The target is an acetyltransferase from Bacillota.

Target sequence: MQLKPYEDKYKNQVIALILYLQNYDNKVDLSLEEQPDMNAIPRYYFETGGNFWIVVNDEDLVVGTIGFLVKGKTGVLKKFFVHPDYRGRDKGVSTPLYDKLIETAKEKELDAIVLDTPANCHAAHRFYEKKGFVRIEKDDLPVQYDYPDRDSLLFLLEL

Starting nanobody, numbered sequentially along the chain: EVQLVESGGGLVRAGGSLRLSCAASLRISDDSNDVVGWFRQDPGKEREFVAAIIVVSGLTSYPDSVKGRFTISKDNARNAVYLQMNNLKPEDTAVYYCAVFKLEEGSGKIPQYWGQGTQVTVSS

The predicted pose of the binder on its target:
Amino acid sequence: MQLKPYEDKYKNQVIALILYLQNYDNKVDLSLEEQPDMNAIPRYYFETGGNFWIVVNDEDLVVGTIGFLVKGKTGVLKKFFVHPDYRGRDKGVSTPLYDKLIETAKEKELDAIVLDTPANCHAAHRFYEKKGFVRIEKDDLPVQYDYPDRDSLLFLLEL
Amino acid sequence: EVQLVESGGGLVRAGGSLRLSCAASLRISDDSNDVVGWFRQDPGKEREFVAAIIVVSGLTSYPDSVKGRFTISKDNARNAVYLQMNNLKPEDTAVYYCAVFKLEEGSGKIPQYWGQGTQVTVSS
């Protein structure tokens, strides 16, 4: 397993993994057209002061992703997806991805991390709550950002 | 438009094996963002997910009910996807469908193309 920044050679693998998990694992109907950031990850994540990390297995296949946007003093966690066979603390995919985002946010001296997640993604809710995120309402968001709203819940972590 | 034809169904005793094939009318290539899946359906129920393959990576996914017994694979040269079913049980009896999900296409709804299905019957 290797955690590294996204590179365009992985573009099709990243798009396919995320859309597959969104639509068939999470059962949230999302198209690529609704998510233009996935088709231009360098522009949306790197050129704006953020990052996008991946984990590849020993066959150089993308098995996990996490996106990080920076808006003022607030970070936005986006596109956190892990293939089902690579989930769990002992798999070394989810925790390294999450920790990399948090470490980077602290190095940039950000005040908070926010995220949106569909209401039906109960495992994701439990993960974020265990990490100290608290549910907030839309009016409580410290920054505005685009997300496909599919009955989405908002969470905030103060740093 | 994708046309899909399933084959390989039939009657088999419990503990036996079958290999289903799904032939596609359009090329399924390694640089495609498509997902190919197998689903099954009992009369009066919704289709149940059985197996999927992410074409670009070859990564596969299975529910616990078939994991370790069923294997999905692709053959780019034959433009086909297979489902190897081992250690079959009577509860595996169903009509099996191949489907292609065109993840890069569509607006709000991802286009889905389904075959006509092939019957699998597992006798005790």

Nothing here is measured in a lab: the structures and outcomes are all computed predictions.

Judged against the starting nanobody, I54->M is predicted to weaken binding. Methionine at this CDR2 position touches the target's L17 and Y20 just as isoleucine does, but the binder's S61 loses its hydrogen bond to Y20. The more flexible side chain may seat that tyrosine less well. The starting design remains the current lead.

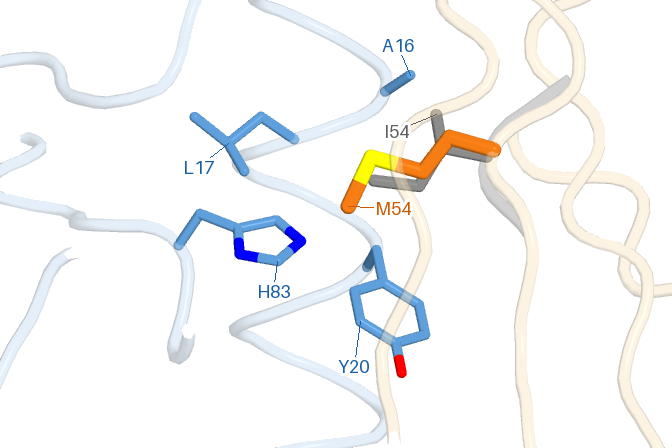
I54->M, with the old side chain in gray, the new one in orange and target residues A16, L17, Y20 and H83 in blue. Dashes in these pictures mark polar contacts in a single prediction; the text follows the consensus of the predictions, so the two can differ.

For N33->F + I54->H versus the current lead, the prediction is far worse. In the lead, CDR1's N33 rests against target N12, I15 and A16, while I54 meets L17 and Y20. The mutant cannot be placed reliably. Polar histidine may suit that greasy patch poorly, but either mutation could be responsible.

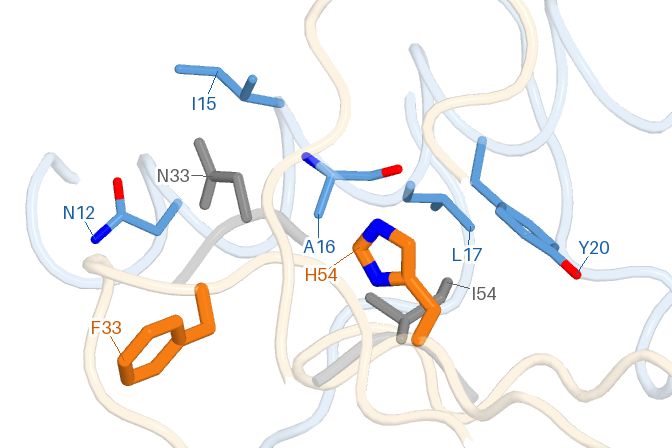
N33->F + I54->H beside target N12, I15, A16, L17 and Y20.

Looking at L103->V + E104->S in CDR3, the predicted call is about the same binding. Valine keeps leucine's contact with target L19, while serine gives up glutamate's contact with target L32, suggesting that the latter contributes little. Neither mutation is kept.

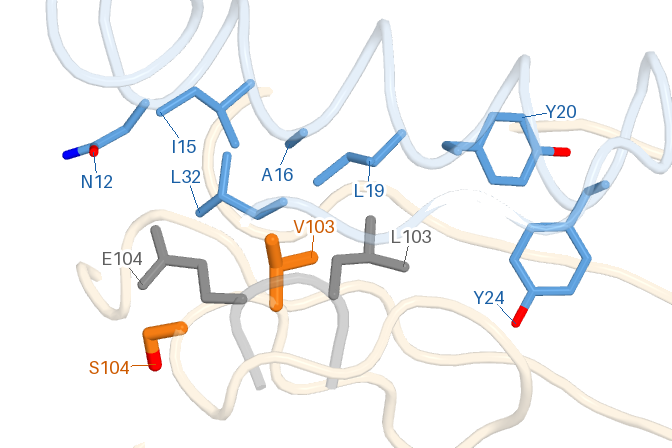
L103->V + E104->S with nearby target residues including L19, Y24 and L32.

Here T60->Q in CDR2 lowers predicted binding. T60 hydrogen-bonds to target H83 through its backbone, which glutamine could do too, yet the mutant's placement is uncertain. Perhaps the branched threonine helps hold that backbone in shape.

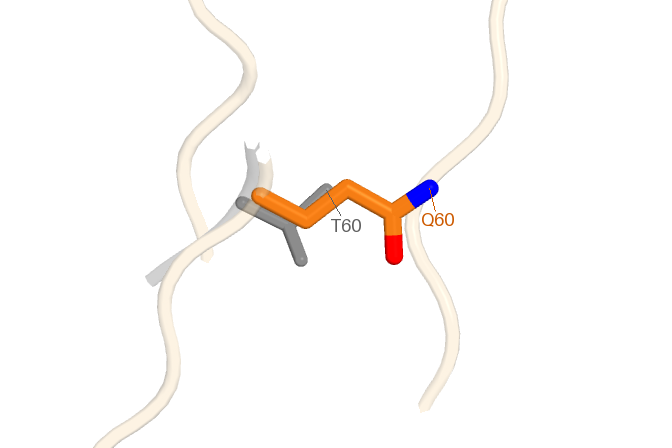
T60->Q, with no target residue close enough to draw.

Compared with the current lead, S57->A greatly diminishes modelled binding. This CDR2 serine lies against target Q13, and removing its hydroxyl leaves no dependable binding mode. That contact alone doesn't explain so large an effect.

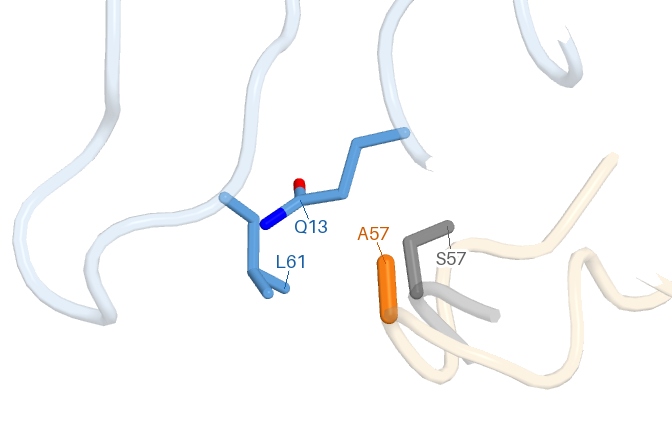
S57->A near target Q13 and L61.

N33->F + S57->R versus the current lead comes out far worse in the prediction. Both mutations put bulk where smaller residues meet the target helix, N33 at target N12, I15 and A16, and S57 at Q13. Crowding is plausible, though there is no trustworthy model of the complex to confirm it.

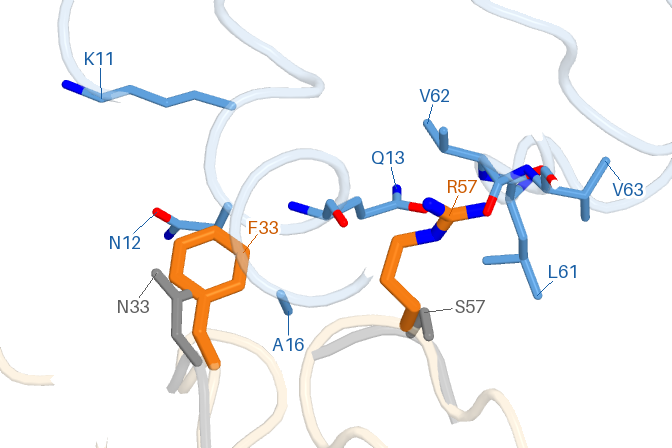
N33->F + S57->R laid onto the earlier design's pose, near target N12, Q13, A16 and L61.

Turning to A52->I + V56->Q in CDR2, the predicted call is sharply reduced binding. In the lead, A52 touches target Y20 and V56 sits against target N12 and Q13. The mutant finds no clear seat, possibly because one or both larger side chains don't fit.

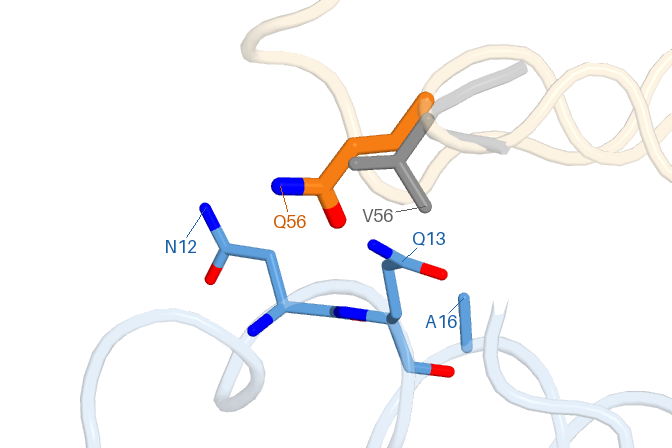
V56->Q laid onto the earlier design's pose, beside target N12, Q13 and A16.

Here V56->N alone lowers predicted binding steeply. Valine's fit against target N12 and Q13 gives way to an uncertain placement. Asparagine is similar in size, so valine's branching or nonpolar surface probably matters, even next to polar neighbors.

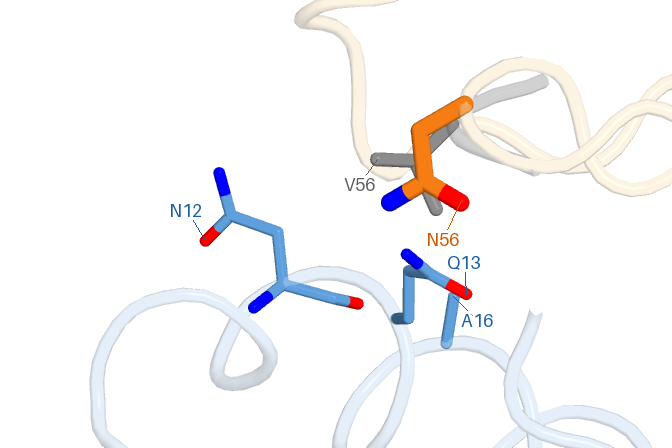
V56->N beside target N12, Q13 and A16.

Judged against the current lead, still the starting design, N33->Y + L103->F improves predicted binding. Y33 keeps target N12, I15 and A16 and also reaches L32. F103 extends from target L19 to Y20, N23 and Y24, and the binder's I110 picks up target S31. The rings seem to cover more of the helix, though their contributions can't be separated. Both carry forward.

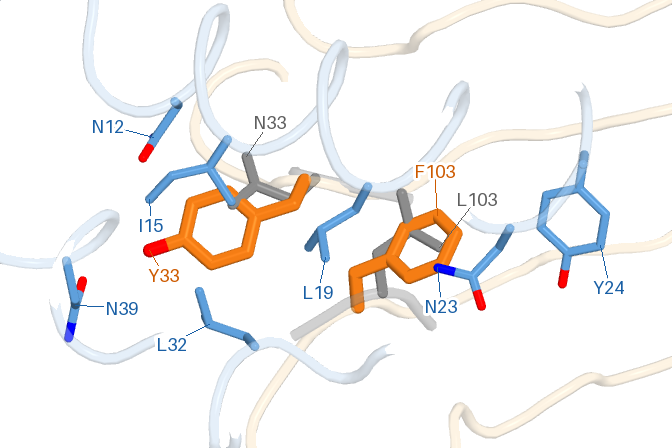
N33->Y + L103->F among target N12, I15, L19, N23, Y24 and L32.

For I54->F + K109->R versus the new lead, the prediction is better. F54 adds target A16 to L17 and Y20. In CDR3, where lysine has no steady partner, R109 meets target K27 and forms a salt bridge with D29. The binder's S107 and G108 gain hydrogen bonds to target D29 and N23, respectively, and F101 gains Y20 as A52 loses it. F103 also lets go of target Y24, and I110 of S31. Broader packing and charge pairing may both help, and this mutant becomes the current lead.

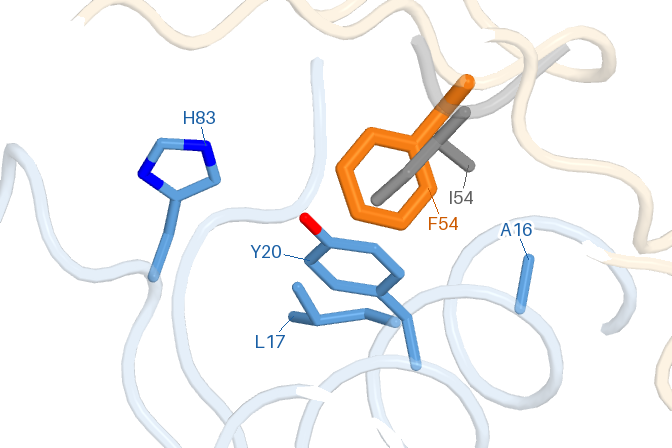
I54->F beside target A16, L17, Y20 and H83.

With S61->G + R109->K, the predicted call is much weaker binding. CDR2's S61 only grazes target H83 and D85, whereas R109 pairs with D29, and the mutant has no reliable placement. Lysine keeps the charge but lacks arginine's broad hydrogen-bonding head. Earlier leads dock with lysine there, though, so a backbone loosened by glycine may also matter.

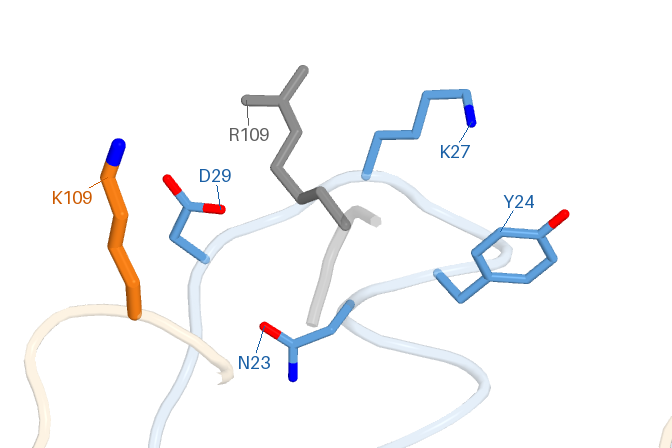
R109->K laid onto the earlier design's pose, near target N23, Y24, K27 and D29.

Here F54->L + F101->L lowers modelled binding. L54 still touches target A16, L17 and Y20, but L101 in CDR3 keeps only Y24 and loses Y20. The binder's A52 and S61 regain contact with Y20, apparently without making up for the missing aromatic surface.

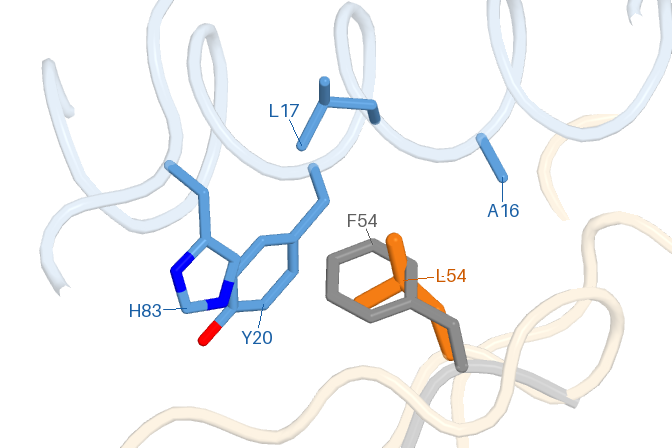
F54->L beside target A16, L17, Y20 and H83.

Set against the current lead, L59->N + G108->E greatly diminishes predicted binding. CDR2's L59 nestles against target L61, V63 and H83, and CDR3's G108 bonds to target N23 through its backbone. The mutant doesn't dock convincingly. A polar group on the hydrophobic patch, or a side chain where the loop prefers glycine, could each explain it.

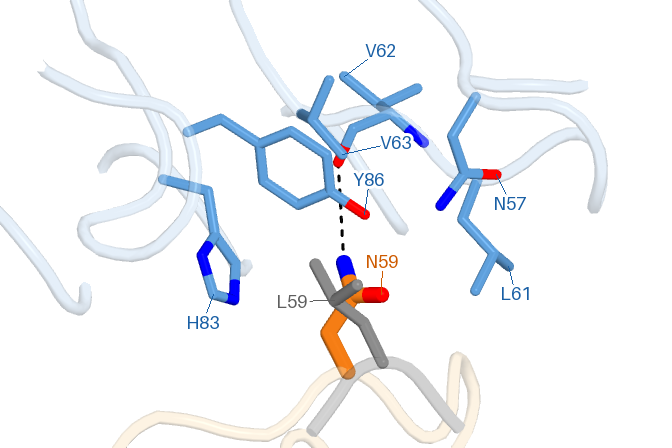
L59->N among target residues including L61, V63, H83 and Y86.

S107->T versus the current lead is predicted to be better. This CDR3 residue loses its hydrogen bond to target D29 and now just brushes S31 and E33. Elsewhere, hydrogen bonds appear from binder Y33 to target N12, and from binder S61 and the Y62 backbone to target D85. The binder gives up K67's salt bridge to D85, Y33's contact with L32 and F103's with Y20. The benefit therefore looks indirect, perhaps a resettling of the interface. T107 is kept.

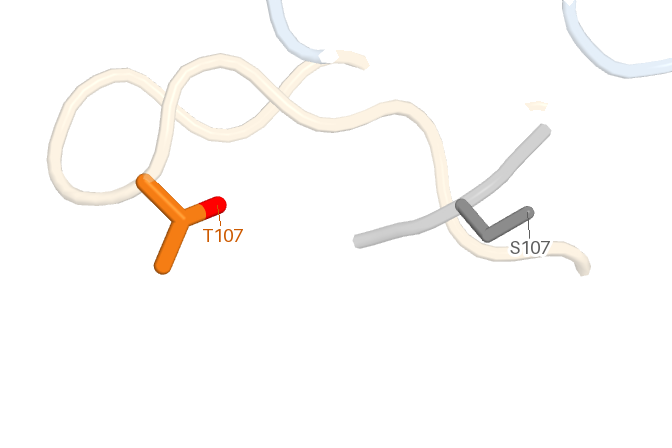
S107->T, with the old binder laid onto the new pose and no target residue close enough to draw.

Looking at G108->I, the predicted call is reduced binding. Glycine's backbone now bonds to the backbone of target L32, while isoleucine's bonds to N23. The binder's S61 and Y62 lose their bonds to target D85, and K67's salt bridge returns. The bulky residue seems to push the interface back toward its previous arrangement.

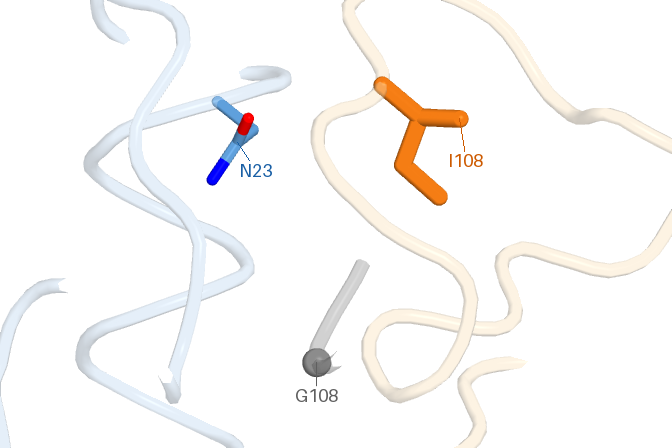
G108->I near target N23, with the old binder laid onto the new pose.

Here R109->H lowers expected binding. In the current lead, arginine forms salt bridges with target D29 and E34 and touches S31. Histidine touches only K27, the pose shifts, and the hydrogen bonds to target D85 disappear. Being shorter and mostly uncharged, it probably cannot serve this acidic patch.

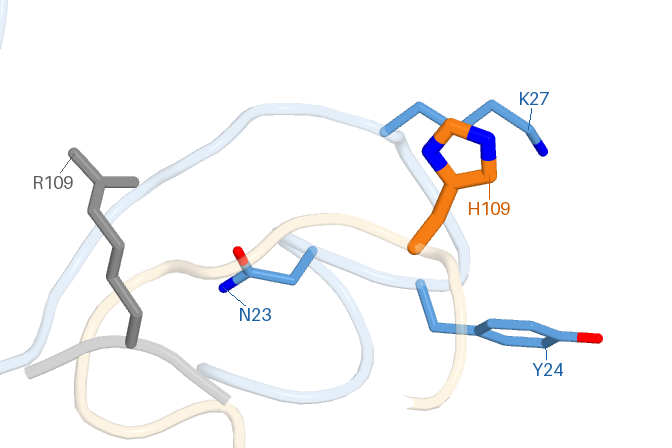
R109->H near target N23, Y24 and K27, with the old binder laid onto the new pose.

Judged against the current lead, the reversion F54->I gives far weaker predicted binding. Isoleucine retains target L17 but loses A16 and Y20. This isolates position 54 and suggests that the ring's broad face is important in this design.

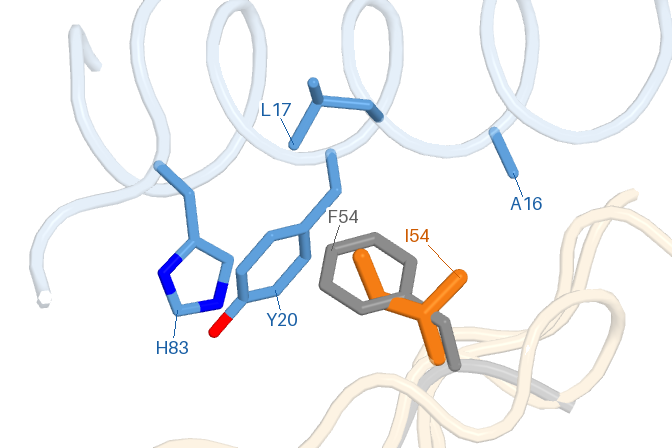
F54->I beside target A16, L17, Y20 and H83.

For F54->Y + S57->I versus the current lead, the prediction is far worse. The binder adopts a different pose, with Y54 still on target A16, L17 and Y20, but residue 57 moving from target Q13 to L61 and H83. Other mutants at 57 also fare badly, which casts suspicion on isoleucine without clearing tyrosine's hydroxyl.

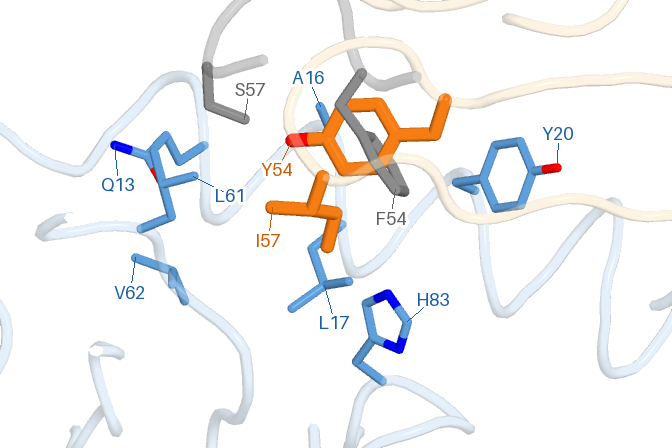
F54->Y + S57->I among target Q13, A16, L17, Y20, L61 and H83.

The best design overall is N33->Y + I54->F + L103->F + S107->T + K109->R, predicted to bind far better than the start, with a confidently modelled interface.

Final sequence: EVQLVESGGGLVRAGGSLRLSCAASLRISDDSYDVVGWFRQDPGKEREFVAAIFVVSGLTSYPDSVKGRFTISKDNARNAVYLQMNNLKPEDTAVYYCAVFKFEEGTGRIPQYWGQGTQVTVSS

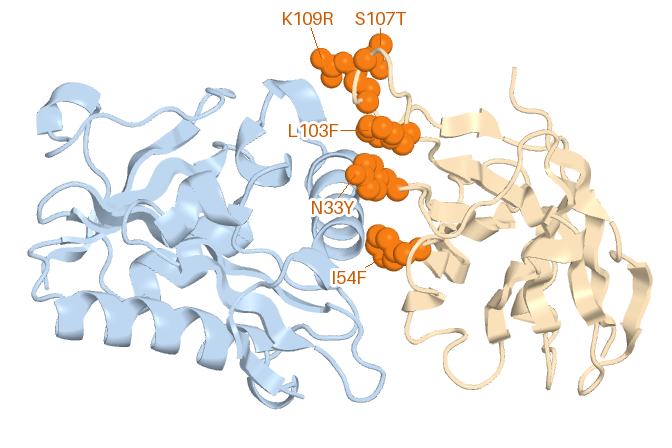
The whole final complex, with the target pale blue, the binder pale orange and side chains that differ from the start as orange spheres.

The predictions favor aromatic coverage of the target helix from N12 to Y24. The clearest case is the binder's F54, on target A16, L17 and Y20; support for Y33, F101 and F103 comes only from paired mutations. In CDR3 they favor arginine at 109 facing target D29 and E34, preceded by threonine at 107 and glycine at 108. In CDR2 they favor keeping nonpolar V56 and small, hydroxyl-bearing S57 by target Q13, hydrophobic L59 against target L61 and V63, and T60 and S61 along target H83 and D85.

The changes they argue against are nonaromatic residues at binder position 54, polar amides at 56, replacements for S57 or T60, bulk at 108 and loss of the positive charge at 109.